Interviewer: What is the starting design, and how does it sit? The target is a saccharopine dehydrogenase NADP binding domain-containing protein from Bacteroidota, with this sequence: MQAEILIYGAYGYTGRLIAQQAMKQAVNVHLAGRNEESLRQVATETGFTYTVISLEEDKKLENLLSSYKVVIHCAGPFSETALPMVKACISSKTHYIDITGEVSVFENIYSFDSQAKEAKIALIPGAGFDVVPTDCLAAHMKERMSDATHLEMAFVGEKTGMSRGTAVTMAKNASQGGYIREKGKLKQVPLAYQIKEVDFPHRKQWCMTIPWGDLMTAYYQTEIPNIKVFSGASKKMLKRIRRFRFLKFLLGIAWIQKSVRKKIENSVTGPSQEHLEKGKTYIIATVKNDKGDTKTSTLITPEAYQLTSLTALKAGLKLITDNSNNIGYLTPAQAFGKDFILEFEKVEREDKA

The starting binder reads: SYEQLMYIIFSAINPNPPNFDEHYKIFMEMVEKVDNAKMTEDKMKKLIQEAIDLYKEGKLSLEFALFLIGYILPVYREAQ

A model of the two together, with the target as the first chain:
Amino acid sequence: MQAEILIYGAYGYTGRLIAQQAMKQAVNVHLAGRNEESLRQVATETGFTYTVISLEEDKKLENLLSSYKVVIHCAGPFSETALPMVKACISSKTHYIDITGEVSVFENIYSFDSQAKEAKIALIPGAGFDVVPTDCLAAHMKERMSDATHLEMAFVGEKTGMSRGTAVTMAKNASQGGYIREKGKLKQVPLAYQIKEVDFPHRKQWCMTIPWGDLMTAYYQTEIPNIKVFSGASKKMLKRIRRFRFLKFLLGIAWIQKSVRKKIENSVTGPSQEHLEKGKTYIIATVKNDKGDTKTSTLITPEAYQLTSLTALKAGLKLITDNSNNIGYLTPAQAFGKDFILEFEKVEREDKA
Amino acid sequence: SYEQLMYIIFSAINPNPPNFDEHYKIFMEMVEKVDNAKMTEDKMKKLIQEAIDLYKEGKLSLEFALFLIGYILPVYREAQ
């Protein structure tokens, strides 16, 4: 059967996982990217067809995309690659999905909401582990407390410290410091702005505020005006982050920012196959209203990169089969519902008081 | 990991010539030593001098020595 989904950047760690997941599920996809040798290797491993093409080849990219209903964009750094792909998708009337967790990328893509609506396509950034589980949980919490004024979410992996994926996403945002949502506005704050001990299902864990995509997506979908996102962090890490805050002035220099992002994107290490299959992420969300009521829910998911391979592919599949209500800029929960995260095996949601 | 993140950040800020890995290792060992110190004014001065000595011995680049000294100050302030 002819492929309806194009995966751009399929030879990066996550793009390769998505392609392998498509092969496992017998979903035919087309691969694309600028590195021919790497594409050929993934194509050999999966049996999928491929096209060598760069994002600078505007007309050729538009022509290629016009043959597909959906692009899953996996090629980082998304601060540089998202907008060329979004523009090409709008021109070719192809749905856009990516796996970003970078706050600025969400803002940039949101600016194309009207153009996406005119083209009758969806723009769904953050269809991976950085956003999907917490975006869905935020929508669930809004349903549990429709008058919520505060939302706090926290997550941690198997170890007591910050997961690799979380650290990578935070490092990509490091030049801007930390972020919170306060009184409806995205507010820049120091890294590790607030710390607290959080009662996860499996243990108590020290956590710190992080600059996370939910500050954009949860606000857009729930309109809860005060949002903080936390990640598990060891006491040692917290002390060092606060003690190294003096380096933030150096991280504000543009060429240093570009170097940090490039070095992160050139990292090829990811979790082992065993960790992908057995690892878990633990998530907790609490809402509060002005009356002092609180509600808490928890979520347990597969390992973060494993989850991304599942959610990104499923998002693409949903868009090729039923897209009548999916136009413009959408969060995953807006596009697919708050229970989208529950469609995946080994995902457990539990409502507390 | 956190360690990988720290390595990436410091390699971007301090794009020094060969021996970066040896200098980074010594730098992080000194960060650990500072973290574990019972920080008095005298200890602070000794740790700063040790950073200077490591630079003079060629075991730390100038940049790493300055970063280490900049790290010692908040540790001292927190102990007060």

Designer: It is an 80-residue helical minibinder with no reliable placement on the target. All structures and binding effects here are computed predictions, not measurements.

Interviewer: Each candidate mutates the baseline, the best binder so far. Does L5N impair binding?

Designer: Yes, binding is predicted to be impaired, so Leu5 stays. A hydrophobic side chain in helix 1 becomes a polar amide that suits helices less well. Neither version has a dependable pose, so contacts cannot explain it.

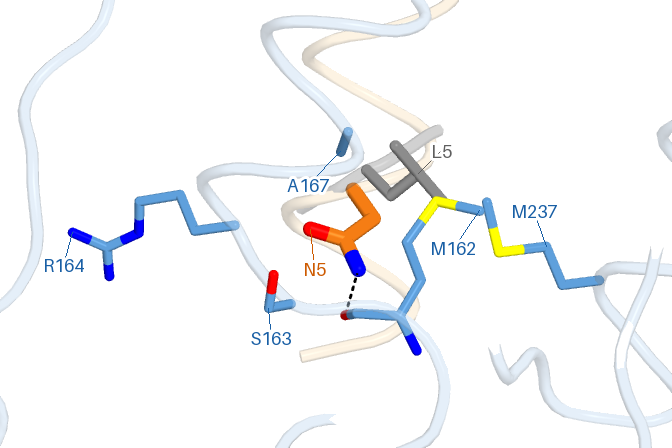
L5N near target Met162, Ala167 and Met237, with the old binder laid onto the new pose, the old side chain gray, the new one orange and target residues blue. Throughout, dashed lines are the polar contacts of just the one model drawn; a bond that most other predictions lack is treated as absent in the text.

Interviewer: Might the I9E variant be expected to bind more poorly?

Designer: Yes, poorer binding is expected, and Ile9 remains. Trading hydrophobic surface for negative charge on helix 1 may be costly, but the placement is uncertain before and after.

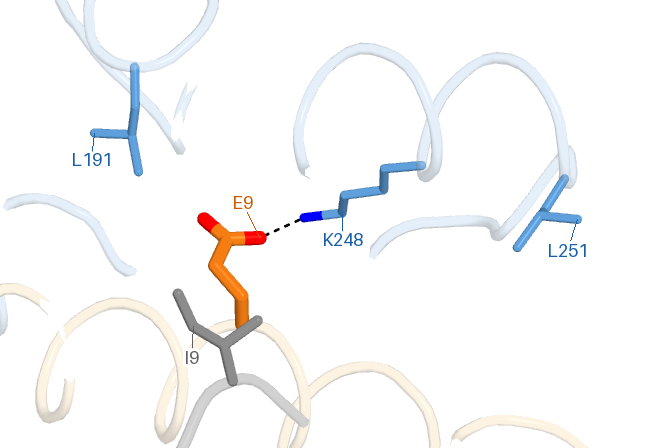
I9E with target Leu191, Lys248 and Leu251.

Interviewer: Is complex formation favoured or disfavoured by V31M?

Designer: Disfavoured in the prediction, so the baseline holds. A compact, branched residue in helix 2 becomes long and flexible. With both poses unsettled, I cannot name a contact responsible.

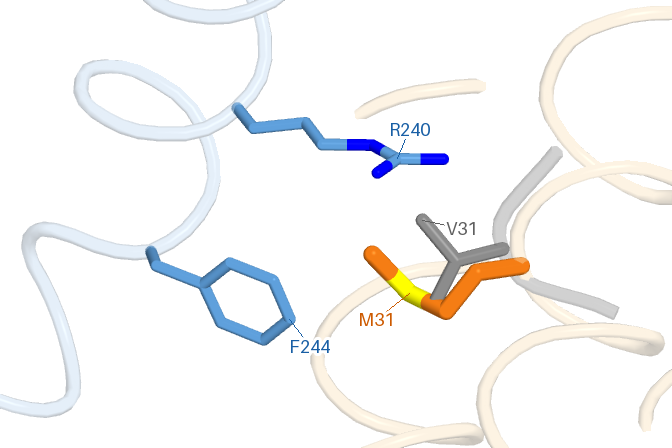
V31M with target Arg240 and Phe244.

Interviewer: Tell me whether I48M affects binding.

Designer: It seems to: predicted binding improves, and this becomes the baseline. The binder now has a defined pose, yet Met48 in helix 3 makes no consistent contact with the target. The effect may be indirect, perhaps through how the binder's helices fit together.

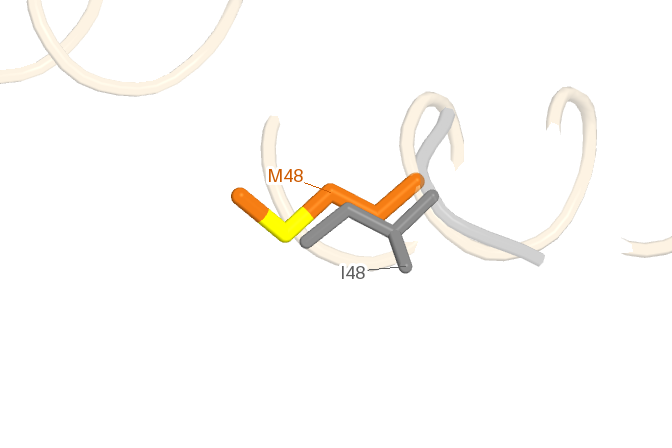
I48M, with no target residue close enough to be drawn.

Interviewer: Is binding worse or better with R77E?

Designer: Better, as modelled, and the mutation is kept. Arg77 in helix 4 has no lasting partner, whereas Glu77 forms a salt bridge with target Arg245, so the reversed charge plausibly suits this basic patch. Elsewhere, binder Ile9, Val31 and Phe67 gain contacts with target Leu251, Phe244 and Phe246, respectively. Binder Ile13 leaves Leu251, and Phe67 leaves target Leu247.

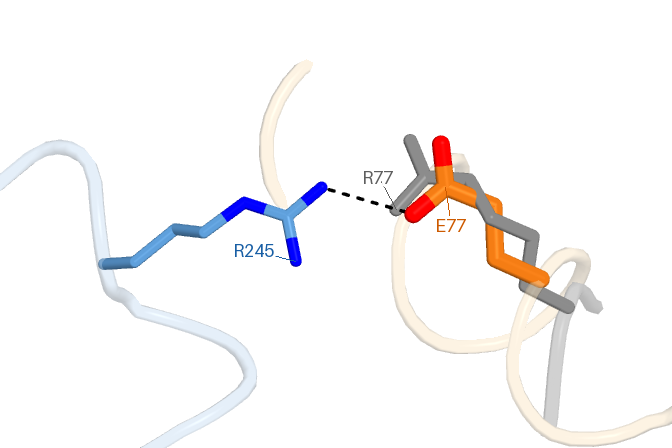
R77E with target Arg245.

Interviewer: Does M28I impair binding?

Designer: Yes, the predicted loss is large, so Met28 stays. This helix 2 residue only grazes target Arg240, yet with isoleucine the pose becomes unreliable. So light a contact hardly explains that; the branched side chain may disturb the binder's own packing.

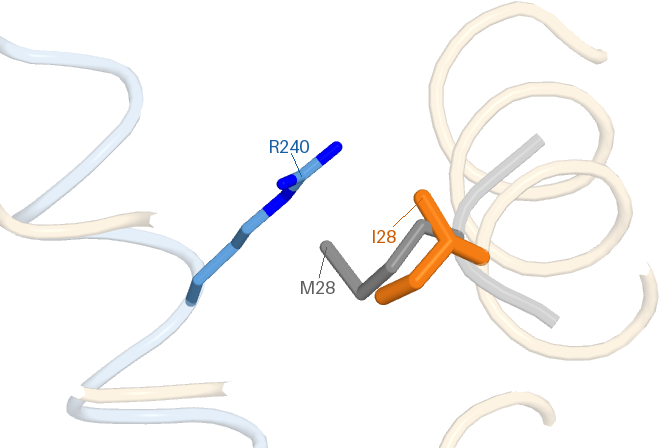
M28I with target Arg240.

Interviewer: Might the L5E candidate bind more poorly?

Designer: Yes, far poorer binding is expected, and it is dropped. In the baseline, Leu5 nestles among target Met162, Ala167, Met170 and Ile264. With glutamate, no convincing pose remains. Both polar replacements tried here lose ground, which suggests that this patch needs a hydrophobic partner.

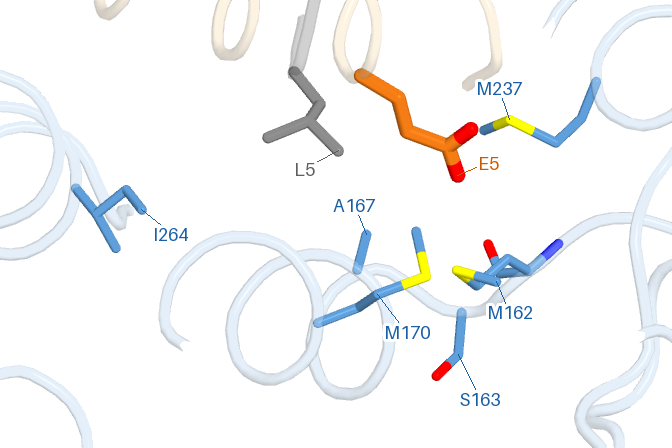
L5E with target Met162, Ala167, Met170 and Ile264.

Interviewer: Is complex formation favoured or disfavoured by E32D?

Designer: Favoured, by prediction, so it joins the baseline. Aspartate at this helix 2 position keeps glutamate's salt bridges to target Lys236 and Arg240, while binder Val31 loses touch with target Phe244. The contacts show no obvious gain, though a shorter side chain may give up less freedom on pairing.

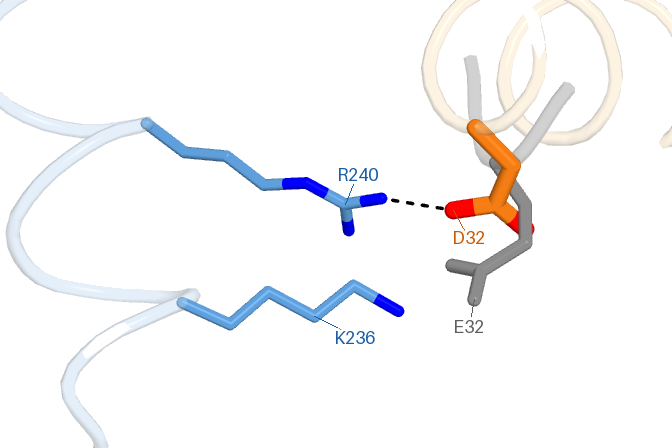
E32D with target Lys236 and Arg240.

Interviewer: Tell me whether I8S affects binding.

Designer: It seems to: computed binding weakens sharply, and Ile8 is retained. From helix 1, isoleucine rests against target Lys263 and Ile264, but serine reaches only Ile264. Binder Ile9 also loses target Leu251, although Leu5 picks up target Ala167. Small, polar serine probably leaves too much nonpolar surface uncovered.

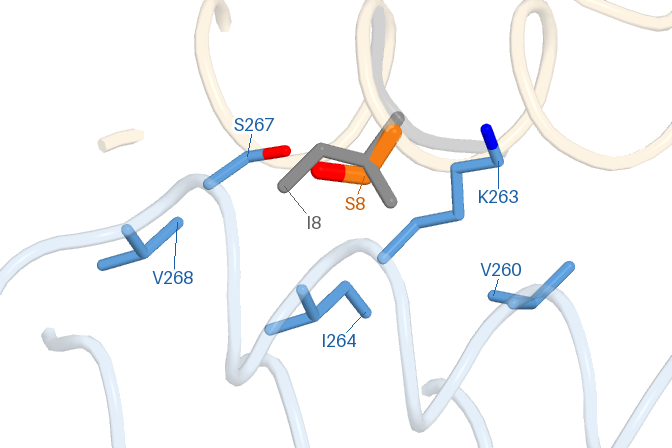
I8S with target Val260, Lys263 and Ile264.

Interviewer: Is binding worse or better with Y71W?

Designer: Much worse in the prediction, so Tyr71 stays in helix 4. Both rings lie against target Arg240, Arg243 and Phe244. With tryptophan, however, Arg240 loses its salt bridge to binder Asp35 and its contact with Val31, meeting Met6 and Met28 instead. I infer that the larger ring upsets the arrangement around that arginine.

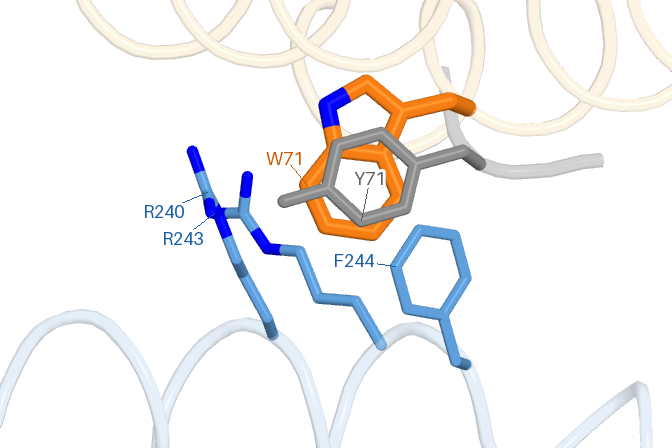
Y71W with target Arg240, Arg243 and Phe244.

Interviewer: Does F27L impair binding?

Designer: Yes, modelled binding is severely impaired, and the baseline is unchanged. Phe27 in helix 2 leans on target Phe244, and with leucine the binder cannot be placed with confidence. Leucine is still hydrophobic, so the ring's reach or flat shape seems to matter.

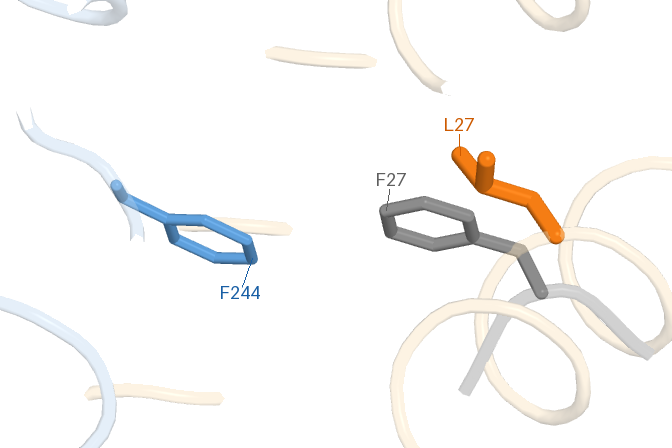
F27L with target Phe244.

Interviewer: Might E78H be expected to weaken binding?

Designer: Yes, much poorer binding is expected, so Glu78 remains. From helix 4, it lies along target Arg243 and forms a salt bridge with it. The histidine candidate has no trustworthy pose. Histidine is mostly neutral at physiological pH and probably cannot replace that charge pair.

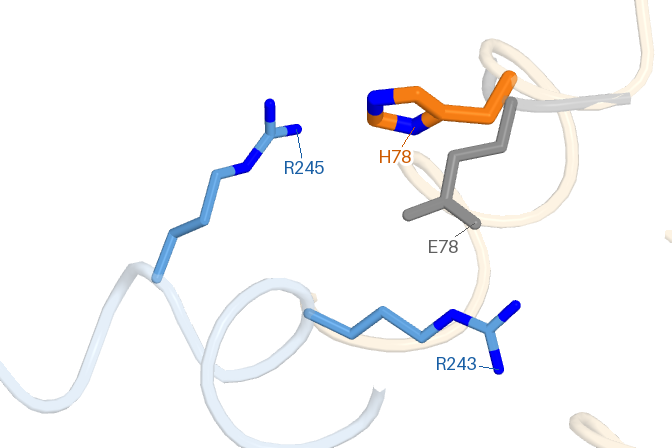
E78H laid onto the earlier design's pose, with target Arg243 and Arg245.

Interviewer: Is complex formation favoured or disfavoured by P74A?

Designer: It is predicted to be favoured, and Ala74 is carried forward. Both residues touch target Arg243, so contacts do not explain the gain. Proline lacks the backbone hydrogen needed for helical hydrogen bonding, and alanine may steady helix 4.

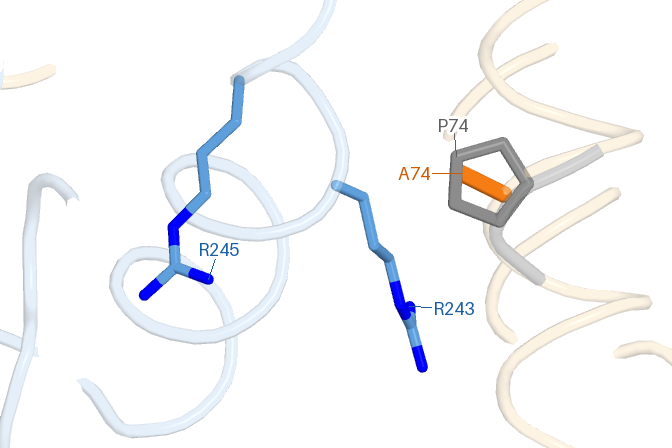
P74A with target Arg243 and Arg245.

Interviewer: Is binding worse or better with F10Y?

Designer: Far worse, as computed, so Phe10 stays. In helix 1 it contacts target Phe244 and Leu247, while tyrosine keeps only Phe244. Binder Met6 also loses Phe244, and Ile13 shifts from target Ile256 to Leu251. The added hydroxyl probably fits badly against this oily surface.

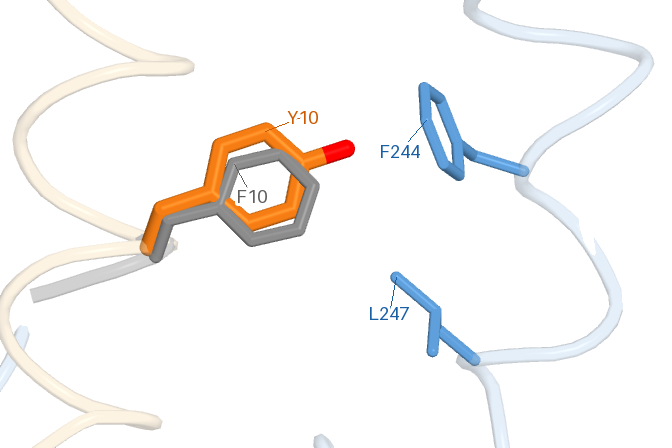
F10Y with target Phe244 and Leu247.

Interviewer: Which design is best overall?

Designer: The one combining I48M, R77E, E32D and P74A. It is predicted to bind far better than the start, with a confidently modelled interface. Its sequence is: SYEQLMYIIFSAINPNPPNFDEHYKIFMEMVDKVDNAKMTEDKMKKLMQEAIDLYKEGKLSLEFALFLIGYILAVYEEAQ

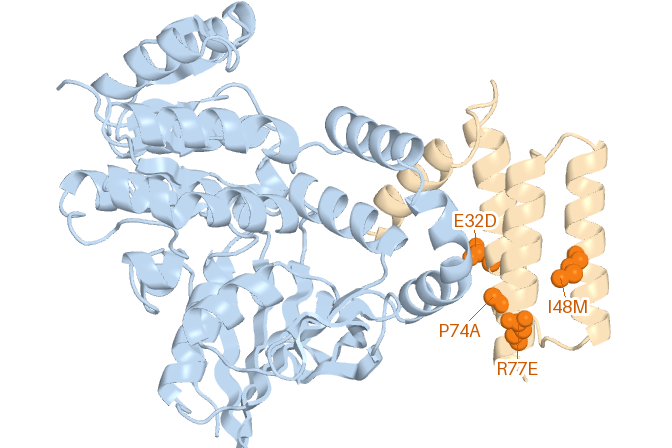
The whole final complex, with the target pale blue, the binder pale orange and side chains that differ from the start as orange spheres.

Interviewer: What does this target want from a binder?

Designer: The predictions favour a hydrophobic face on helix 1. Binder Tyr2 and Leu5 cover the target's patch around Met162 and Met170, while Ile8 meets target Val260, Lys263 and Ile264. The binder's Met6 and aromatic Phe10, Phe27 and Tyr71 gather around target Phe244.

They also favour acidic side chains facing the target's arginines. In the final complex, binder Asp32 and Asp35 pair with Arg240, Asp35 and Glu78 pair with Arg243, and Tyr71 hydrogen-bonds to Arg243. Glu77 is preferred too, although its bridge to target Arg245 is absent from the final interface. Met48 and Ala74 may support the binder's fold.

The predictions argue against polar residues at binder positions 5, 8 and 9, removing the charge at 78, or altering the rings at 10, 27 and 71. Even hydrophobic exchanges such as M28I and V31M fare worse, so shape appears to count alongside chemistry.